Client: The target is a STAS domain-containing protein from Streptomycetaceae: MAGLTVTRGSMPQGPVLFLDGEVDLYSVPALADALEDVVDLCPPGAPVTVDMAQVEFCDSSGLNALLQARARATRRSVAVHVARPSPQVARLLDVTATAELLLPPSPGAD

The starting nanobody is: QVQLVETGGGLVQPGGSLRLSCTASGFSISDRILTWYRQAPGKQRELVAVIVVIIDRTNYTDSVRGRFTISRDNTKNMVYLQMNSLKPEDTAVYYCNVENGSSWGQGTQVTVSS

Computed backbone of the complex, before any changes:
Amino acid sequence: MAGLTVTRGSMPQGPVLFLDGEVDLYSVPALADALEDVVDLCPPGAPVTVDMAQVEFCDSSGLNALLQARARATRRSVAVHVARPSPQVARLLDVTATAELLLPPSPGAD
Amino acid sequence: QVQLVETGGGLVQPGGSLRLSCTASGFSISDRILTWYRQAPGKQRELVAVIVVIIDRTNYTDSVRGRFTISRDNTKNMVYLQMNSLKPEDTAVYYCNVENGSSWGQGTQVTVSS
């Protein structure tokens, strides 16, 4: 049973997907479809932002979906970034050493 | 259905090495995230090492970094943990798991005698 709502928006820098709910094995198909659609429509150099402020839980299935979407996007020179991860999501990215792939660089790293 | 079986534990002297194996059945490891955990007597289970197979990315808890190496063989559907420079503090039952540990096997005992 998918417990995720994906809402598409836009920002000056590029499209945004707003996620609300849980990202797990049951909701990954909806997320993957939305990411595929947005990435396919992006011009090279544009970032896609996945806003996870309303996601209290994401498991390894969700992480894999994000990584696969990022890999596909990279082949088209499109960046995929996660914004506003919850503490649980941030912990998952840290323990898997994938934060540097999915989170934008810290402001002081420029 | 989904099953992970740990082998390779044993008794070893401080400074020694062991290689643990995790045999997966009921699913392919080739696009999953696999994790080694350990649990010492009277302690909570703790993360030791993780591998994100689709991008071949690994990470380790600080106390084992530089001494332990997680790896895999997709054709054998196996994940490994090479443990070098073992210390008495590494004594624990070691478990492997997938998708945040919804099901646990028996684990494999590692004992490092001081």

Consultant: All structures and outcomes here come from comparing computer-predicted complexes, not from measurement.

Client: Numbering each chain sequentially, what do Ile55→Leu and Arg57→Lys do in the nanobody's CDR2?

Consultant: Neither original residue has an assignable contact, because the starting design, our reference, has no reliable placement on the target. Predicted affinity falls, and these conservative swaps leave the placement uncertain.

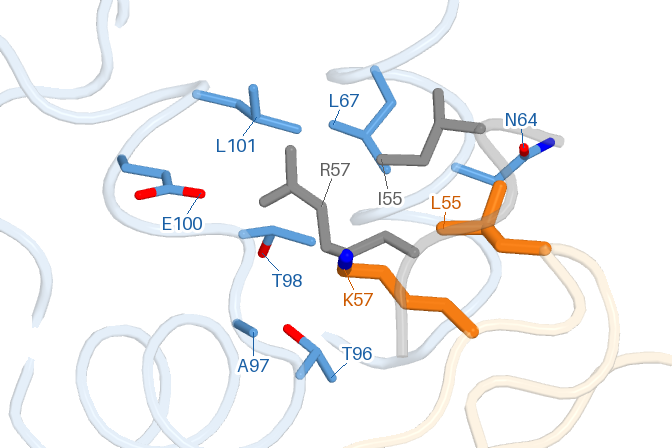
Ile55→Leu and Arg57→Lys near target Leu67, Ala97 and Glu100, with old side chains gray, new ones orange and target residues blue. Throughout, dashed lines are the polar contacts of just the one model drawn; some don't hold up in repeat predictions, and the text doesn't count them.

Client: What about Asp31→Pro in CDR1 with Ile54→Val in CDR2?

Consultant: Their starting partners are also unknown. The design is predicted to bind worse. Proline restricts the backbone and valine shortens a side chain, but no dependable contacts explain the result.

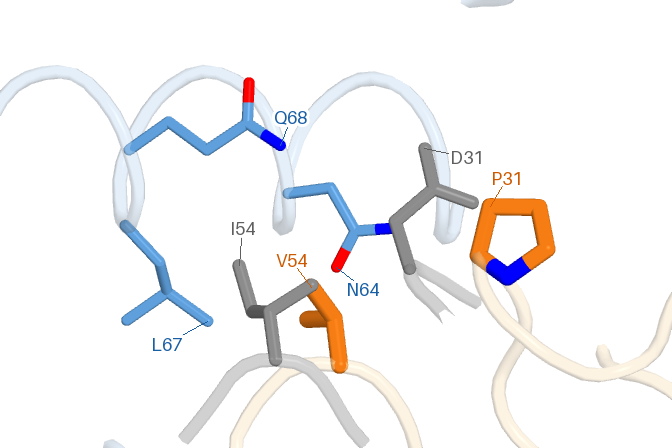
Asp31→Pro and Ile54→Val, with target Asn64, Leu67 and Gln68.

Client: And Arg57→Lys with Asn100→Gly in CDR3?

Consultant: From the same uncertain start, predicted affinity drops. Keeping the charge at 57 while making CDR3 more flexible yields no defined interface.

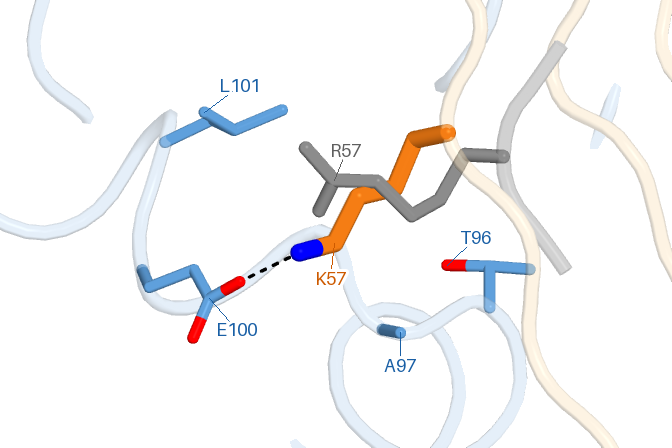
Arg57→Lys, with target Ala97, Glu100 and Leu101.

Client: How do Asp31→Gly and CDR2's Thr58→Asn fare?

Consultant: Neither old residue has a known partner. Binding is predicted to be worse, and the nanobody still has no settled position.

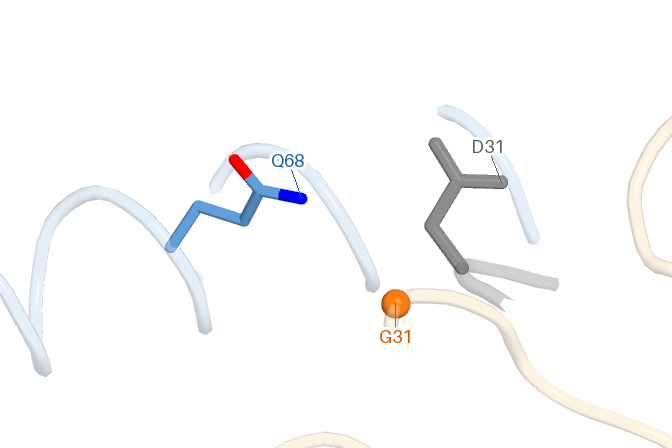
Asp31→Gly, with target Gln68.

Client: Suppose Asp31→Phe accompanies Arg57→Lys?

Consultant: Again there are no established contacts to lose. Predicted affinity falls, with no sign that the aromatic ring finds a stable site.

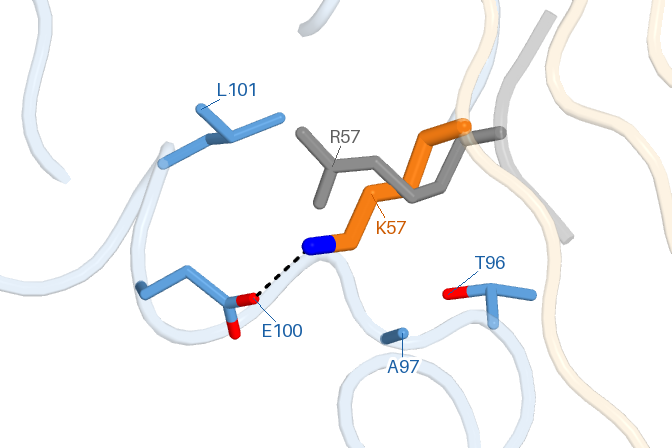
Arg57→Lys, with target Thr96, Ala97 and Glu100.

Client: What of Arg32→Lys in CDR1 and Asn59→Ala in CDR2?

Consultant: Both start without identifiable partners. This pair is predicted to bind worse, and the complex remains too uncertain to say why.

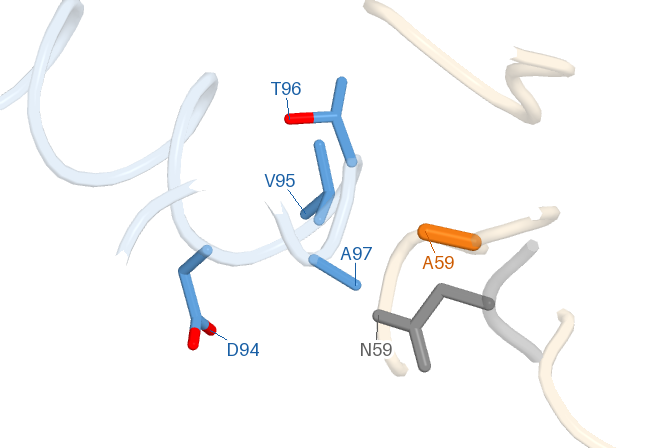
Asn59→Ala, with target Asp94, Val95 and Ala97.

Client: And Val52→Arg with Asn59→Pro, both in CDR2?

Consultant: Neither old side chain can be placed against the target. Adding a charge and a backbone constraint lowers predicted affinity, again without a trustworthy docking arrangement.

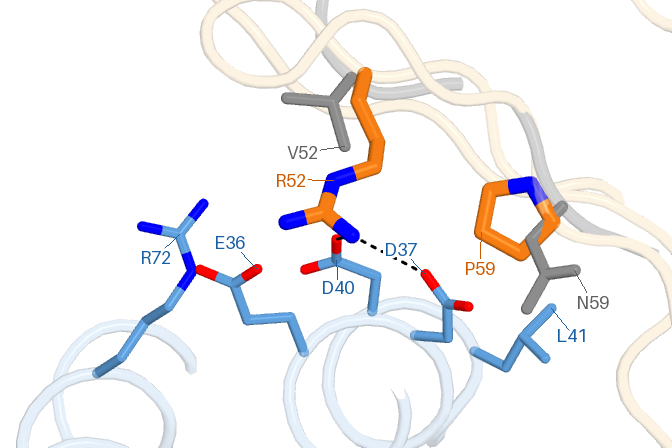
Val52→Arg and Asn59→Pro in superposed binders, with target Glu36, Asp37 and Asp40.

Client: What happens with Arg32→Lys and CDR3's Glu99→Tyr?

Consultant: These also begin without defined contacts. Predicted affinity rises sharply, and the design becomes the reference, carrying both mutations forward. A defined interface appears: Tyr99 rests against target Leu92 and Val95, while Lys32 only grazes target Asn64. An aromatic ring plausibly suits that hydrophobic helix surface better than a carboxylate, though neither mutation is tested alone.

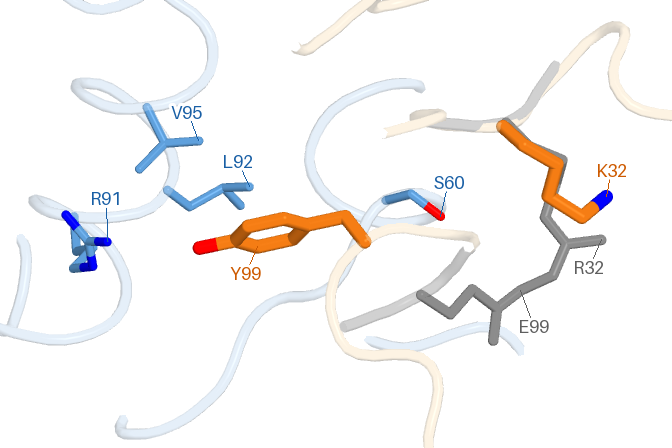
Glu99→Tyr and Arg32→Lys in superposed binders, with target Ser60, Leu92 and Val95.

Client: From there, what about Asp31→Asn and Ile55→Asp?

Consultant: Asp31 has a backbone hydrogen bond with target Asn64, and Ile55 lies against target Leu67. The design is predicted to bind far worse and loses its defined placement. A charge beside leucine is a likely cost, but the change at 31 may contribute.

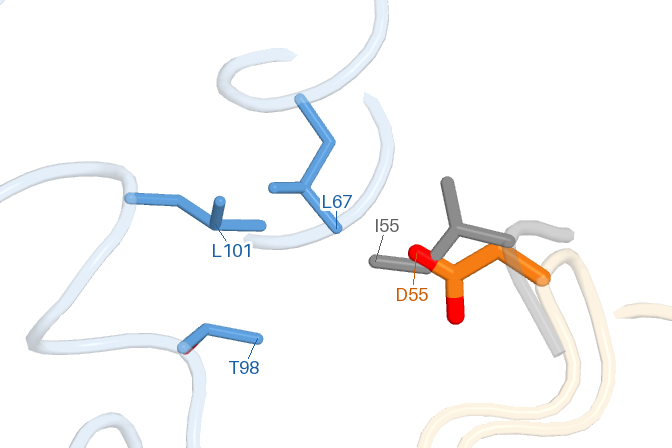
Ile55→Asp, with target Leu67, Thr98 and Leu101.

Client: And Asp31→Glu with Val50→Ala in CDR2?

Consultant: Asp31 makes that bond to Asn64, while Val50 sits against target Val95 and Thr96. Predicted affinity is essentially unchanged, so the reference stays. Glu31 keeps the bond, as might be expected of a backbone interaction, and Ala50 just brushes Val95. Either both changes are tolerated or their effects offset.

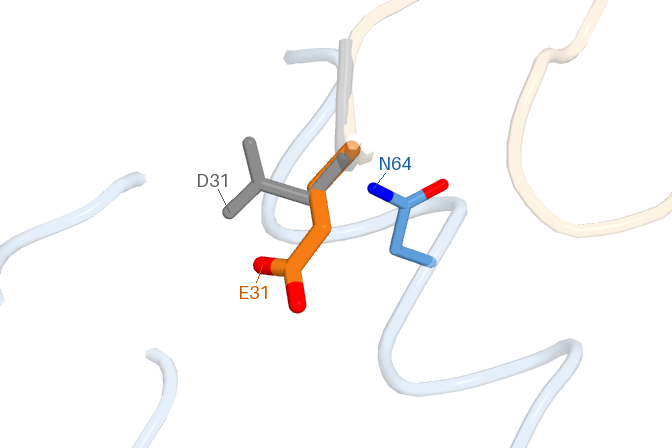
Asp31→Glu, with target Asn64.

Client: How about Ile55→Met and Tyr99→Phe?

Consultant: Ile55 contacts target Leu67, and Tyr99 covers target Leu92 and Val95. Predicted affinity falls steeply. Phe99 retains its partners, and Met55 reaches target Leu101 as well as Leu67. Elsewhere, however, binder Val50 loses Val95, Ile54 loses Leu67, and Asn59 loses its hydrogen bond to the backbone of target Asp94. The pair may shift the overall fit at a cost that outweighs the local gain.

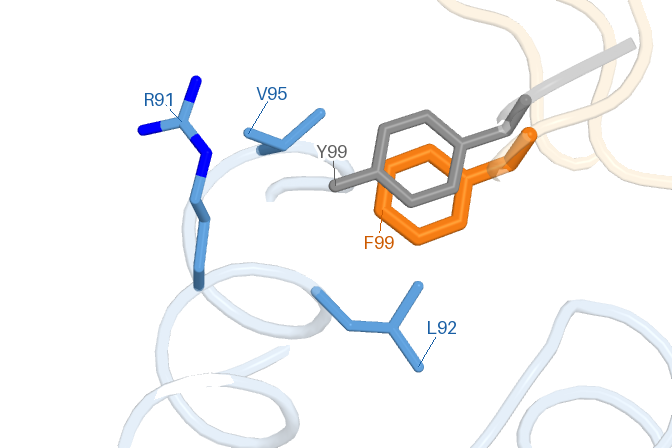
Tyr99→Phe, with target Arg91, Leu92 and Val95.

Client: What do Ile55→Lys and Arg57→Tyr do?

Consultant: Ile55 meets target Leu67. Arg57 forms a salt bridge with target Glu100, hydrogen-bonds to the backbone of Ala97, and lies against Ala97, Glu100 and Leu101. Binding is predicted to be much worse, with no reliable placement left. Tyrosine cannot form that salt bridge, and lysine brings charge to a nonpolar spot, so either could be responsible.

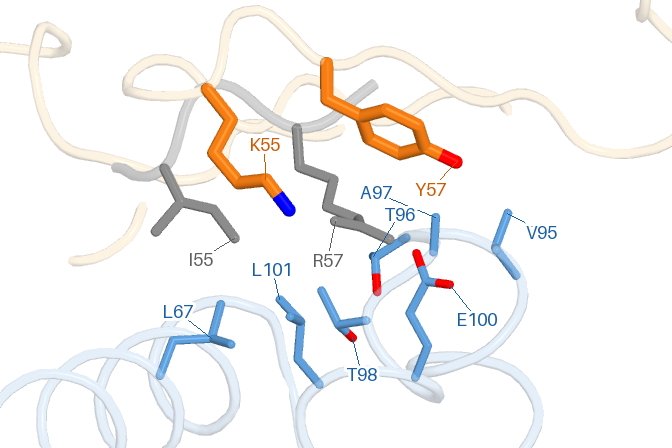
Arg57→Tyr and Ile55→Lys, with target Leu67, Ala97 and Glu100.

Client: Within CDR1, what about Ser28→Thr and Lys32→Leu?

Consultant: Ser28 has no consistent target partner, and Lys32 skims target Asn64. Predicted affinity falls. Thr28 still makes no lasting contact, while Leu32 lightly touches target Ser60 and Asn64. Leucine may suit this polar edge poorly, but such faint contacts explain little.

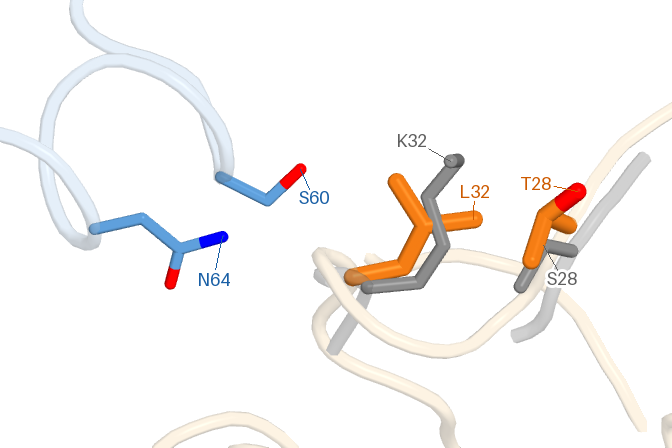
Lys32→Leu and Ser28→Thr, with target Ser60 and Asn64.

Client: And Asp31→Glu together with Val52→Leu?

Consultant: Asp31 has its backbone bond with target Asn64, and Val52 rests on target Thr96. This design is predicted to bind better and becomes the reference, keeping both mutations. Glu31 now has backbone hydrogen bonds with Ser60 and Asn64, and Leu52 spans target Leu63 and Thr96, although binder Ile54 loses Leu67. The longer leucine probably fills space between the helices. Glu31 brought no predicted gain alongside Ala50, which points toward Leu52 without isolating it.

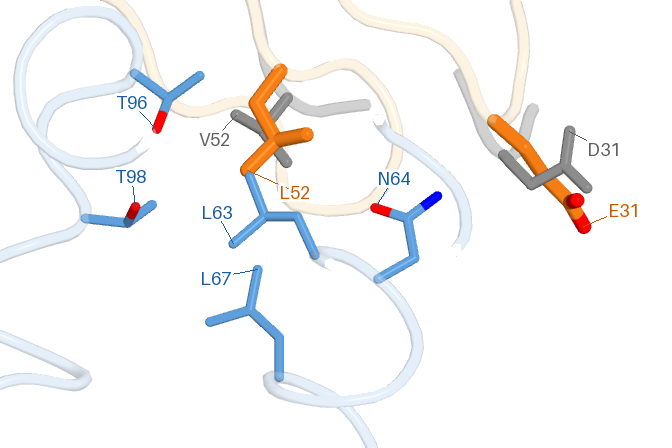
Val52→Leu and Asp31→Glu, with target Leu63, Asn64 and Thr96.

Client: What follows from Ile55→Lys and Tyr99→Phe?

Consultant: Ile55 now only brushes target Leu67 and Leu101, while Tyr99 still lies on target Leu92 and Val95. Predicted affinity drops heavily, and the placement becomes uncertain. Charge near the leucines or loss of the tyrosine hydroxyl could matter. Each mutation also appears in an earlier poor design, but never alone.

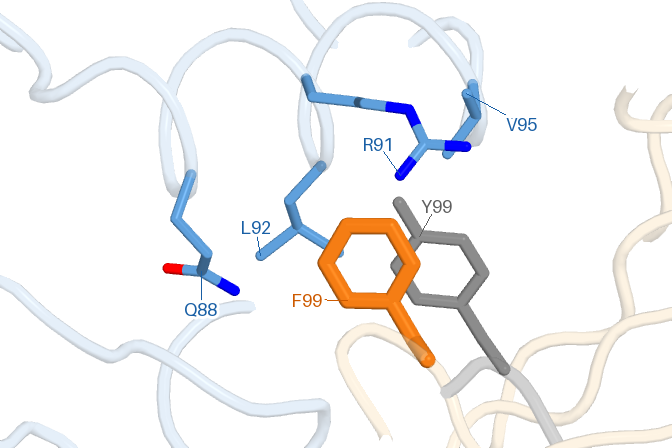
Tyr99→Phe, with target Gln88, Arg91, Leu92 and Val95.

Client: How do Glu31→Thr and Thr58→Ile compare?

Consultant: Glu31 has backbone bonds with target Ser60 and Asn64, and Thr58 grazes target Ala97. The pair is predicted to bind worse. Thr31 retains only the Asn64 bond, and Ile58 gains no firmer hold on Ala97. Branching close to the backbone may alter the shape of CDR1.

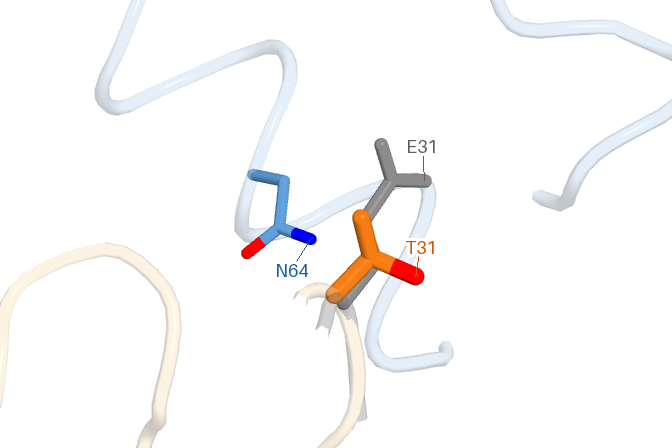
Glu31→Thr, with target Asn64.

Client: And Glu31→Ile with Arg57→Tyr?

Consultant: Glu31 bonds with target Ser60 and Asn64, while Arg57 engages target Ala97, Glu100 and Leu101. Predicted affinity falls a long way, and no dependable complex remains. Losing the salt bridge is a plausible cause, though isoleucine could also disturb CDR1.

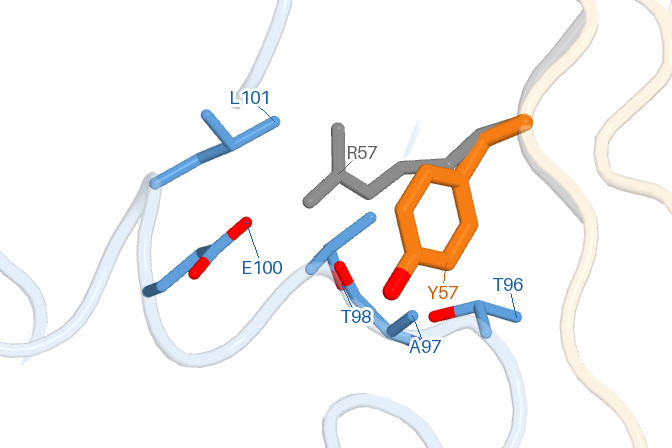
Arg57→Tyr in superposed binders, with target Ala97, Glu100 and Leu101.

Client: What about CDR1's Ile33→Trp with Arg57→Lys?

Consultant: Ile33 fits against target Ser60 and Thr96, and Arg57 has the same partners as before. The design is predicted to bind far worse, without a settled position. Tryptophan may be too bulky here, and lysine keeps the charge but lacks arginine's broad hydrogen-bonding group.

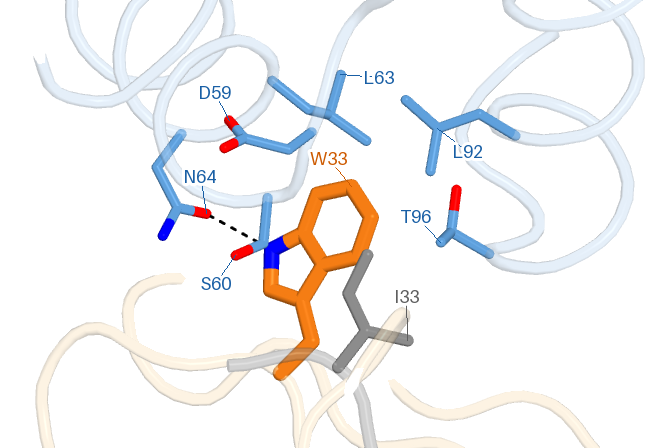
Ile33→Trp, with target Ser60, Leu63 and Thr96.

Client: And Ile54→Tyr with Arg57→His?

Consultant: Ile54 leans on target Asn64, and Arg57 bridges to target Glu100. Predicted affinity falls sharply, and the interface again becomes undefined. Histidine is shorter and mostly neutral, so it probably cannot replace arginine, while tyrosine may crowd the helix.

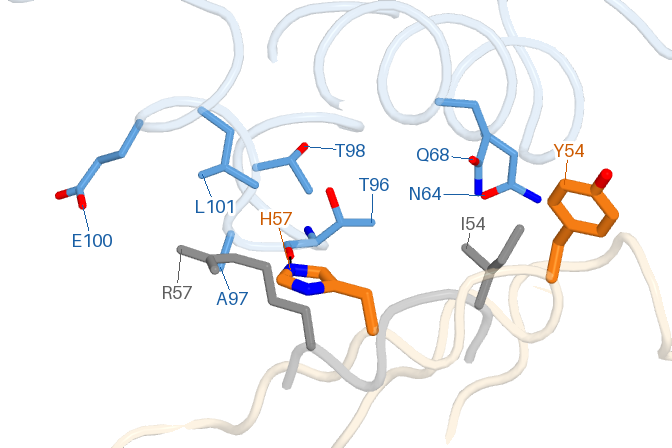
Arg57→His and Ile54→Tyr, with target Asn64, Ala97 and Glu100.

Client: Which design is best overall?

Consultant: The one carrying Asp31→Glu, Arg32→Lys, Val52→Leu and Glu99→Tyr. It is predicted to bind far better than the start, with moderate confidence in its interface: QVQLVETGGGLVQPGGSLRLSCTASGFSISEKILTWYRQAPGKQRELVAVILVIIDRTNYTDSVRGRFTISRDNTKNMVYLQMNSLKPEDTAVYYCNVYNGSSWGQGTQVTVSS

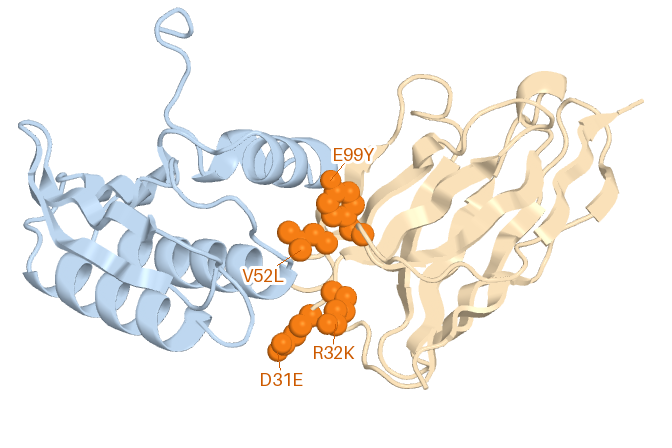
The final complex, with the target pale blue, the binder pale orange and side chains that differ from the start as orange spheres.

Client: What does this target want from a binder?

Consultant: The predictions favor nonpolar coverage of its helices. Binder Tyr99 covers target Leu92 and Val95, and Leu52 reaches Leu63 and Thr96. Medium-sized aliphatic residues complete the patch: Ile33 on target Ser60 and Thr96, framework Leu47 on Val95, Ile54 on Asn64, and Val50 on Val95 and Thr96, although alanine may serve at 50.

Around that patch, they favor polar anchors: binder Arg57 for target Glu100 and the Ala97 backbone, Asn59 for the backbone of Asp94 and Val95, and Glu31 for backbone bonds with Ser60 and Asn64.

They disfavor designs that replace Arg57, put charge or methionine at 55, add large rings at 33 or 54, place branched residues such as threonine or isoleucine at 31, or swap Tyr99 for phenylalanine. Since every design changes two residues, each single-position preference remains an inference.